Designing a nanobody against pyrrolidone-carboxylate peptidase

How does a binder grip a surface made mostly of loops? This site on pyrrolidone-carboxylate peptidase from Negativicutes mixes glycine-rich backbone, charged side chains and scattered nonpolar patches. Covering its polar groups means stripping away their water, a cost that must be repaid with hydrogen bonds and a close fit. All structures here are computed, and every statement about binding is a prediction from a modeled interface, not a measurement.

The target sequence: MKTILVTGFDPFGGEAINPAWEAVKELEGYMVNDYKVVTKMVPTVRYDSVNAVKQAIEEHHPEAIMLVGQAGGRPDITVERIAINIDDFRIADNKGNQPKDEFIVESGAPAYFATLPIKDMVNGLQHQGIPASISNTAGTFVCNHIFYGVAHEVANTNIRCGFVHIPYLPEQVVTKPGQPSMAKNIVVEGLQSMVNTICSGKRYEIIDPVDYVIPHD

The starting nanobody: QVQLVESGGGLVQAGGSLRLSCAASGFTISTARAGWYRQAPGKEREFVAAIVGADDITYYADSVKGRFTISRDNAKNTVYLQMNSLKPEDTAVYYCAVIIPDPDDDDDYKQYWGQGTQVTVSS

The predicted pose of the binder on its target:
């Protein structure tokens, strides 16, 4: 039985829950082909986030890692192409770290591309009627940090990794008129779709390239 | 208006214990990211502990892990720091801090600070 590791974050910034974790935890034990999903909540903390994934790698020996976070203001699920070697935290993380324009890994590569099949993941979502696009920036807060750090950690291994951002859940935007959201059940279906793509190796044709959403920021 | 009032500081001998309190008003502490920082004379303010989310997930600086415990009482809208096995290097002004969503920026958060309470640990 092979394992795919899917992660979400603990709550941050005065939030009671983290929507990425709330969606990810519903995938625990989901099976596709000879893969089983193992989920992990990681700390929203510089370095500790990466160390939590390193521990999960040693415990579960995953073939692939799908890291999940939330990017409020984005209207669809966005699959990240690239992690960059910069921490630039607008606010302190859950352990009080607030680096400003610092390297994640001193003397490390400037960036890592995702090694998940990101185009097939997006196309597969679109085939199921779930809005999705490629994003070319995961930002410079903890989401980019964990993506870069994990990619660096597994760079010389056969482990594939990538990062997915989800939109706001509707309950988060009730008081934020005009902000886009995606229902949690649709997010969970989307996460399952991407797991299926990663584990099956299935290729997908582009349905409609005009539906590709250019990332904000 | 958001207000944080610390209490419980004082002078204590090494090896002793203190419990700091941070009474919050103007918002509900129950799901806020609440925390403690400290600042010794001539040093930068440093993180001590935080408590986040509805399940009270806790974080600690390495220098205090195992000795300090952060908690909160939602009925009293109060955050606590139980400090055991105190050392002279724990001497500092301790600040309560909270992070809540910024009412003026949907994608941002704002951090508020208390006035601080002095903790002095004698050798």

Numbering runs sequentially along each chain, not by an antibody scheme. The nanobody meets the target with its binding loops, CDR1, CDR2 and CDR3, and part of its framework. Every substitution is in the nanobody, and each mutant is built from and compared with the best design so far, the incumbent.

What does A54V+Y59V do in CDR2?

Prediction: It is expected to reduce affinity sharply. In the incumbent, A54 makes a backbone hydrogen bond with target A16, while Y59 hydrogen-bonds to target D10 and rests against P43, V45, N94 and K95. The mutant cannot be placed reliably. Losing the tyrosine's ring and hydroxyl is a plausible cause, though A54V may contribute.

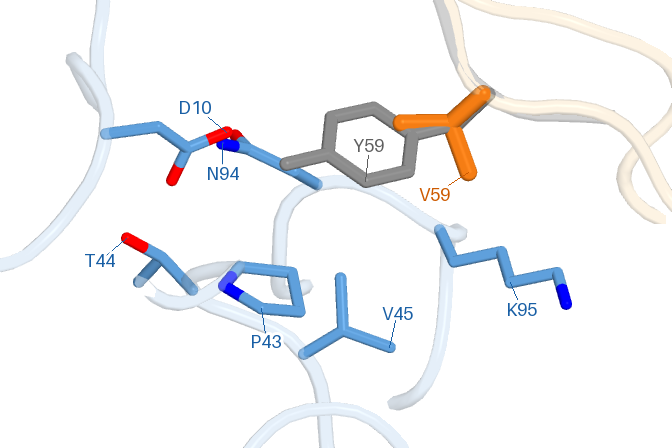
Y59V overlaid on the earlier pose, with the old side chain gray, the new one orange and target residues, including D10, P43 and N94, blue. The close-ups each come from a single predicted structure, whose polar contacts are dashed; the text goes by what most predictions agree on, which may be fewer bonds.

How does G53S, also in CDR2, fare?

Prediction: It comes out behind. G53 only grazes target P11, E15 and A16. Serine adds a hydrogen bond to the E15 backbone, but binder A54 loses its hold on A16, and binder D106 its bond to target Y168. Even a small side chain may shift this loop enough to cost more than it gains.

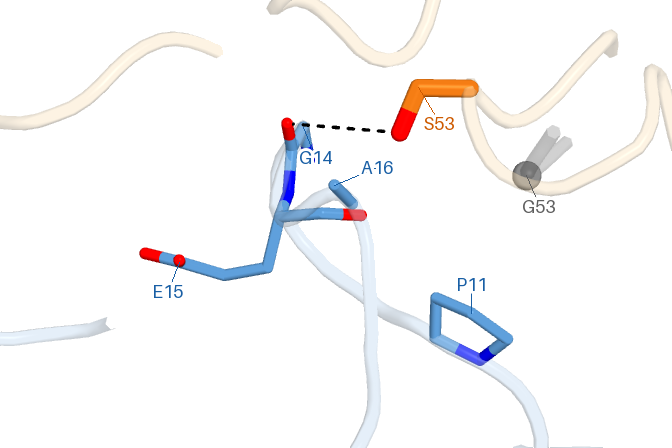
G53S beside target P11, G14, E15 and A16.

What happens with a larger aromatic ring, Y59W?

Prediction: This mutant falls far behind. No dependable binding arrangement emerges. Tryptophan is bulkier than tyrosine and lacks its hydroxyl, so it may fit poorly between target D10 and the surrounding residues.

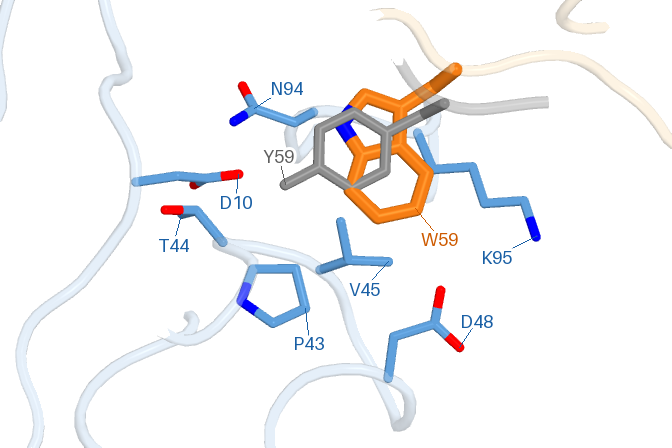
Y59W among target D10, P43, V45, N94 and K95.

What about Y109H in CDR3?

Prediction: Expected affinity is about the same, and the incumbent stays. Tyrosine lies against target F12, G13 and I91. The smaller, more polar histidine keeps G13 and I91 and bonds to the G13 backbone, but gives up F12, while binder I99 loses I91. The gains and losses seem to cancel.

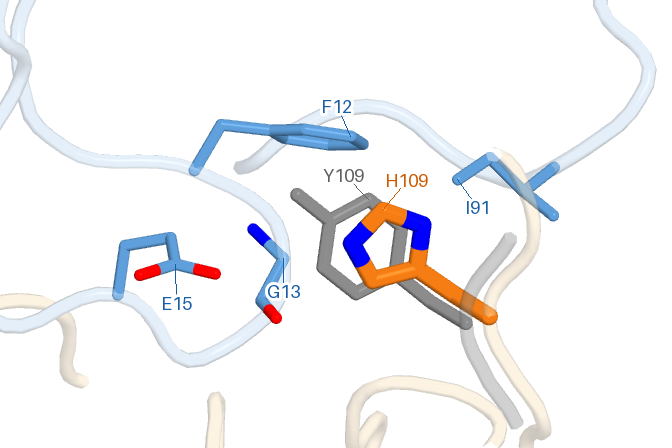
Y109H with target F12, G13, E15 and I91.

How does V52Y in CDR2 compare?

Prediction: It is expected to reduce affinity. Valine scarcely reaches target D10, P11 and N94, whereas tyrosine presses against them and hydrogen-bonds to D10 and N94. Binder R33 also gains target G13, but Y59 loses target P43. The new ring may crowd Y59, which already uses D10 and N94.

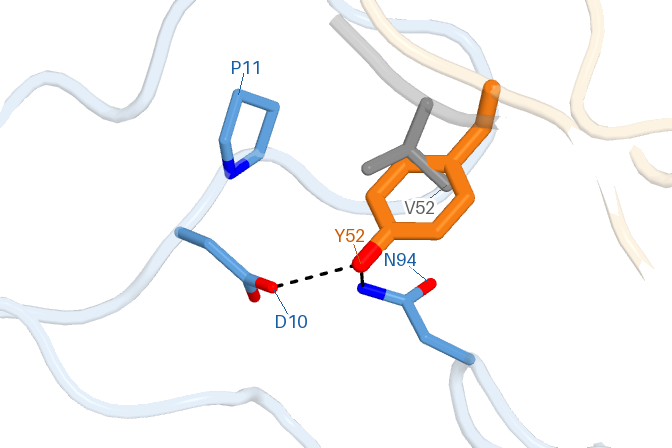
V52Y next to target D10, P11 and N94.

What does T31G+D106P do across CDR1 and CDR3?

Prediction: The pair comes out ahead and becomes the incumbent. Position 31 still only brushes target G14 and E15, and now A16. Position 106 exchanges a backbone bond to target Y168 and contact with K176 for contact with Q179, and binder R33 slips off target N94. Proline may stiffen CDR3 while glycine eases CDR1's approach, but their effects cannot be separated.

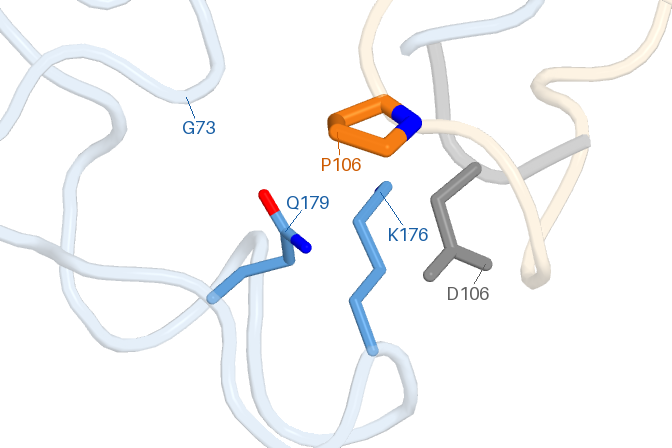
D106P near target G73, K176 and Q179.

What if Y59R brings a positive charge to CDR2?

Prediction: A large loss of affinity is expected. Arginine could in principle pair with target D10, yet the mutant has no trustworthy pose. A flexible, charged chain is probably a poor replacement for a ring lying on target P43 and V45.

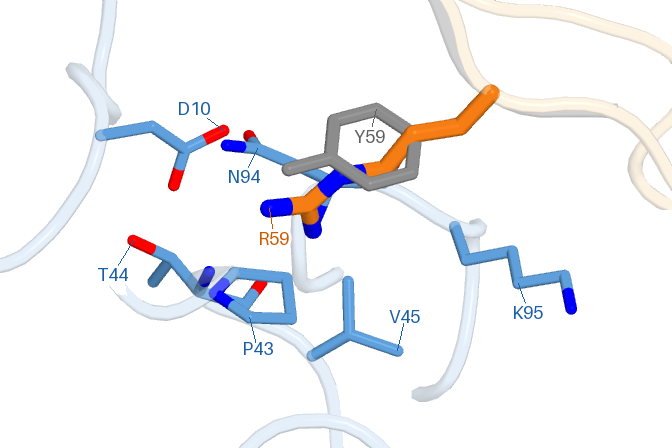
Y59R overlaid on the earlier pose, with target D10, P43, V45, N94 and K95.

How does G31A+I57V fare?

Prediction: It comes out behind. Alanine in CDR1 retains only a faint contact with target G14. In CDR2, I57 leans on target M41, a contact the shorter valine loses as it merely skims D10. One added methyl group, one removed, or both could be responsible.

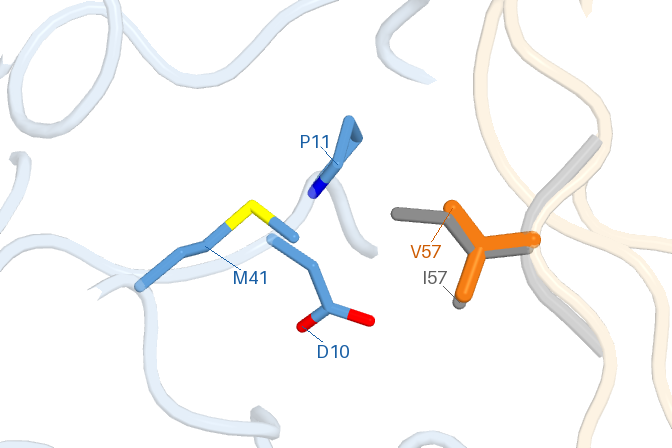
I57V with target D10, P11 and M41.

And G31S+D108V?

Prediction: This pair is expected to reduce affinity. Serine, like alanine, grazes only target G14. In CDR3, valine removes the salt bridge from D108 to target R90. Binder R33 and P106 pick up target N94 and K176 respectively, apparently too little to offset losing the charge pair, the glycine or both.

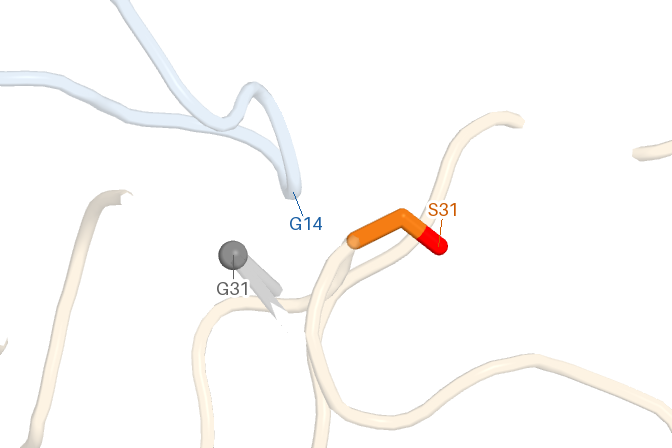
G31S beside target G14, with the old binder overlaid on the new pose.

What does G53P do to CDR2?

Prediction: The mutant lands far behind. Glycine sits lightly by target P11, E15 and A16, but with proline no convincing complex emerges. Its ring restricts the backbone and may prevent the shape that lets binder A54 pair with A16.

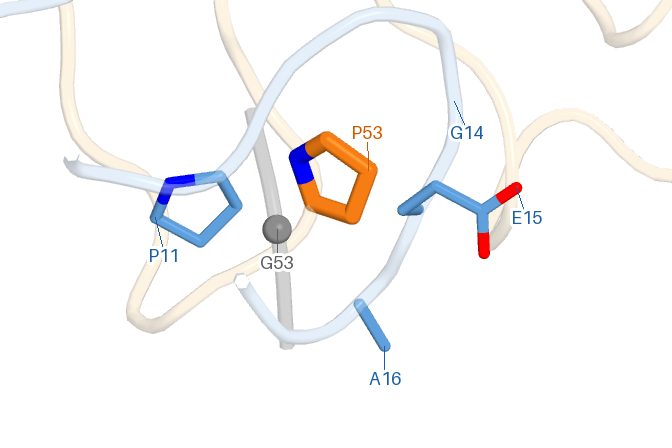
G53P with target P11, G14, E15 and A16.

How does Y59W+P101E compare?

Prediction: It is expected to reduce affinity greatly. Here tryptophan keeps a hydrogen bond to target D10 and most of tyrosine's contacts, though it no longer nestles against D10. In CDR3, glutamate replaces a lightly touching proline, forming a salt bridge with target K176 but approaching the like charge of E15. Repulsion or a looser loop may hurt, although Y59W alone is already costly in the starting design.

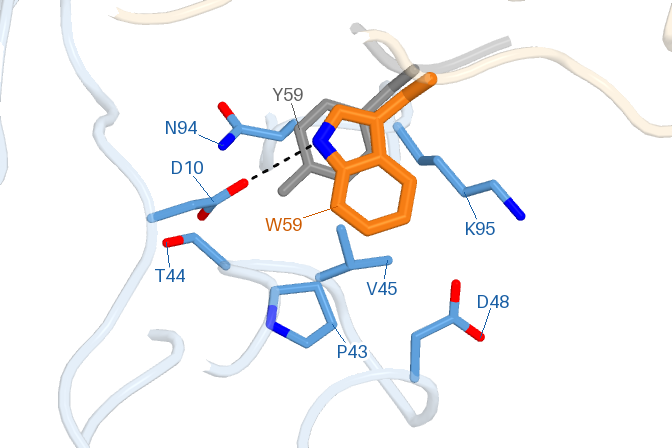
Y59W amid target D10, P43, V45, N94 and K95.

What follows from I57G+Y59Q?

Prediction: It trails the incumbent by a wide margin. Its placement is too uncertain to read contacts from. Glycine removes the side chain that meets target M41, and glutamine removes the aromatic ring, so CDR2 probably loses much of its nonpolar footing.

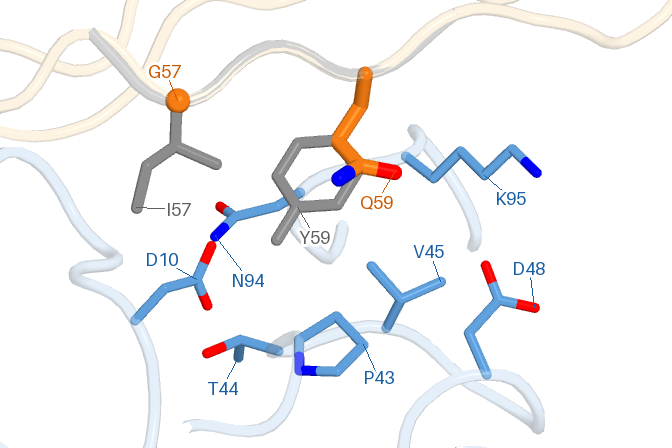
I57G+Y59Q overlaid on the earlier pose, with target D10, P43, V45, N94 and K95.

What about R33K in CDR1?

Prediction: It is expected to enhance affinity and is carried forward. Arginine's hydrogen bond to the target D93 backbone disappears, and lysine only skirts G14, A92, D93 and N94. Elsewhere, binder P106 gains target G72. A slimmer cation may let the nanobody settle better, but the local contacts do not explain the gain.

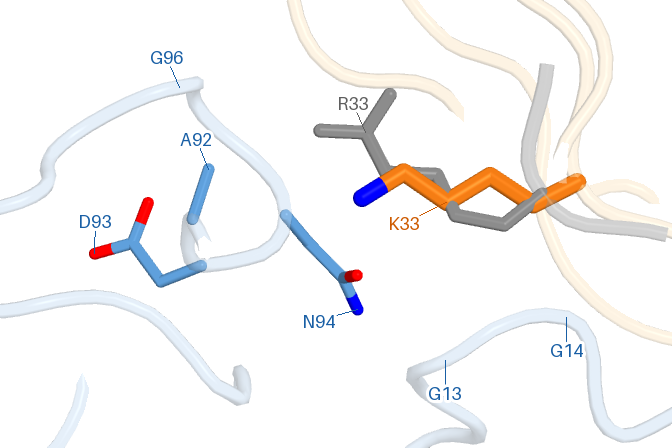
R33K near target G14, A92, D93 and N94.

How does the neighboring A32S fare?

Prediction: It comes out level, so alanine stays. Either side chain makes only glancing contact with target G14. The backbone of binder D107 gains a hydrogen bond to target R90, without a clear benefit.

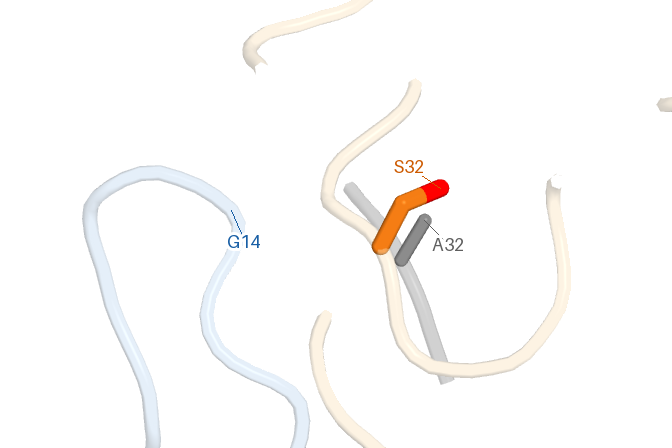
A32S beside target G14.

What happens with G53D?

Prediction: Affinity is expected to drop steeply. The mutant finds no reliable pose. Aspartate would put bulk and negative charge near target E15. Since serine and proline also lose here, the simplest inference is that this position needs glycine's small size or backbone freedom.

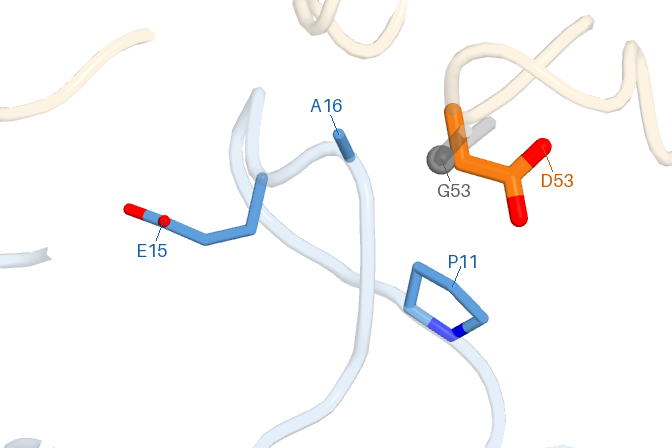
G53D with target P11, E15 and A16.

What does I57T+Y59W do?

Prediction: It comes out far behind. There is no credible complex to inspect. Threonine is shorter and more polar than the isoleucine facing target M41, but every mutant carrying Y59W fares badly, so the share due to I57T is unknown.

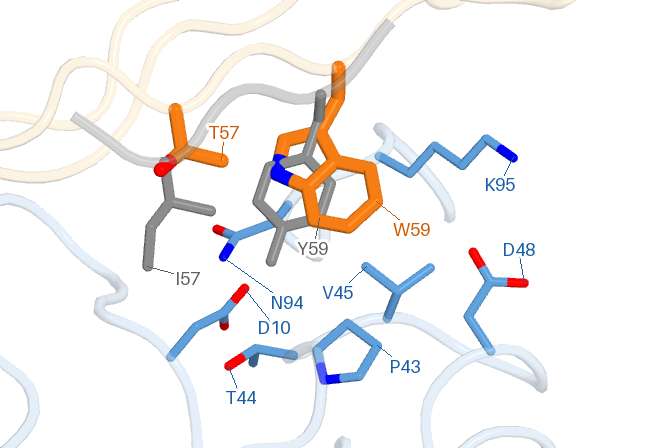
I57T+Y59W with target D10, P43, V45, N94 and K95.

How does I99L+Y109F in CDR3 compare?

Prediction: The pair is expected to enhance affinity and takes over as incumbent. In the preceding incumbent's model, I99 rests on target G13 and Y109 on target I91. Now L99 and F109 each reach both, although binder P101 loses contact with target E15. Altered branching and a ring without a hydroxyl may cover this nonpolar patch more snugly, but neither substitution can take the credit alone.

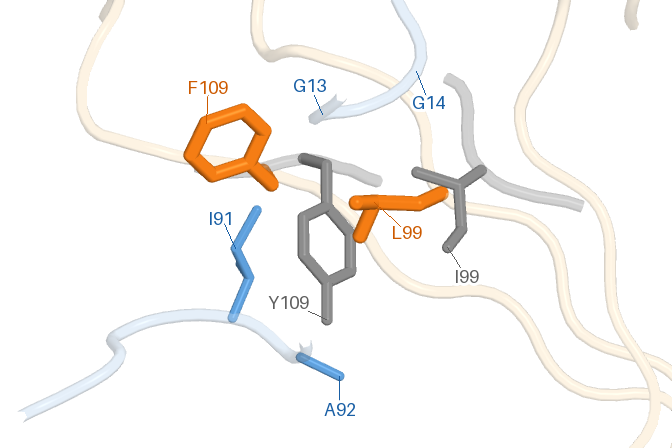
I99L+Y109F against target G13, G14, I91 and A92.

What about D55G+F109Y?

Prediction: It falls far behind. Position 55 in CDR2 has no stable target contact before or after, and tyrosine keeps phenylalanine's contacts with target G13 and I91. Binder P103 loses target K176, which hardly explains so large a drop. Glycine might loosen CDR2, or the restored hydroxyl might be costly alongside L99.

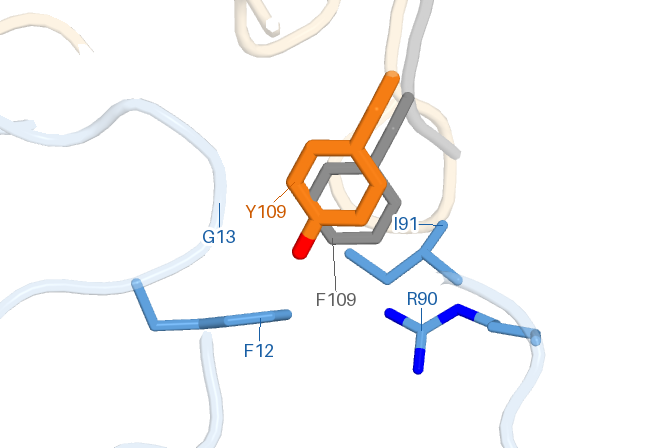
F109Y with target F12, G13, R90 and I91.

The best design overall carries T31G+R33K+I99L+D106P+Y109F. It comes out far ahead of the starting nanobody in the prediction, with a confidently modeled interface.

Its sequence: QVQLVESGGGLVQAGGSLRLSCAASGFTISGAKAGWYRQAPGKEREFVAAIVGADDITYYADSVKGRFTISRDNAKNTVYLQMNSLKPEDTAVYYCAVLIPDPDDPDDFKQYWGQGTQVTVSS

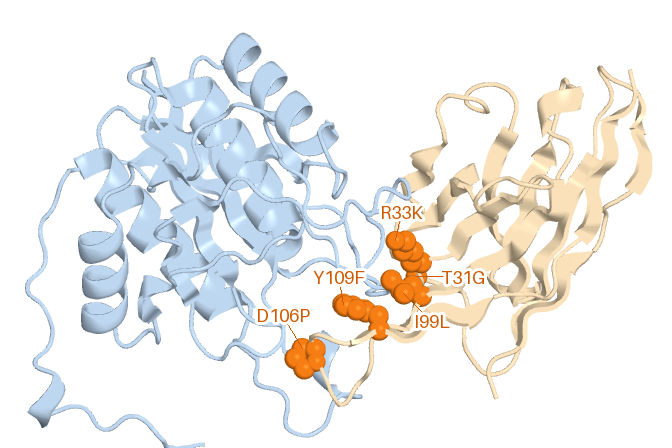
The whole final complex, with the target pale blue, the binder pale orange and the side chains that differ from the start as orange spheres.

What does this target want from a binder? In CDR2, the predictions favor tyrosine at 59, bonding to target D10 while its ring lies among P43, V45, N94 and K95. Around it they favor compact valine at 52, glycine at 53, the A54 backbone paired with target A16, and isoleucine at 57 reaching target M41. In CDR1 they favor glycine at 31 and lysine at 33, which in the final model bonds to the backbone of target A92 and D93.

In CDR3, the favored combination puts nonpolar L99 and F109 over target G13 and I91, sets P106 against target G72, G73, Y168 and Q179, and retains D108 and the D107 backbone bond to target R90. The framework adds F47 against target K95 and G96, and a salt bridge from D62 to K95, though neither position is varied here.

The predictions argue against replacing Y59, adding any of the tested side chains at 53, or putting a large ring at 52. On this surface, they favor preserving the fit of CDR2 over gaining a hydrogen bond that disturbs it.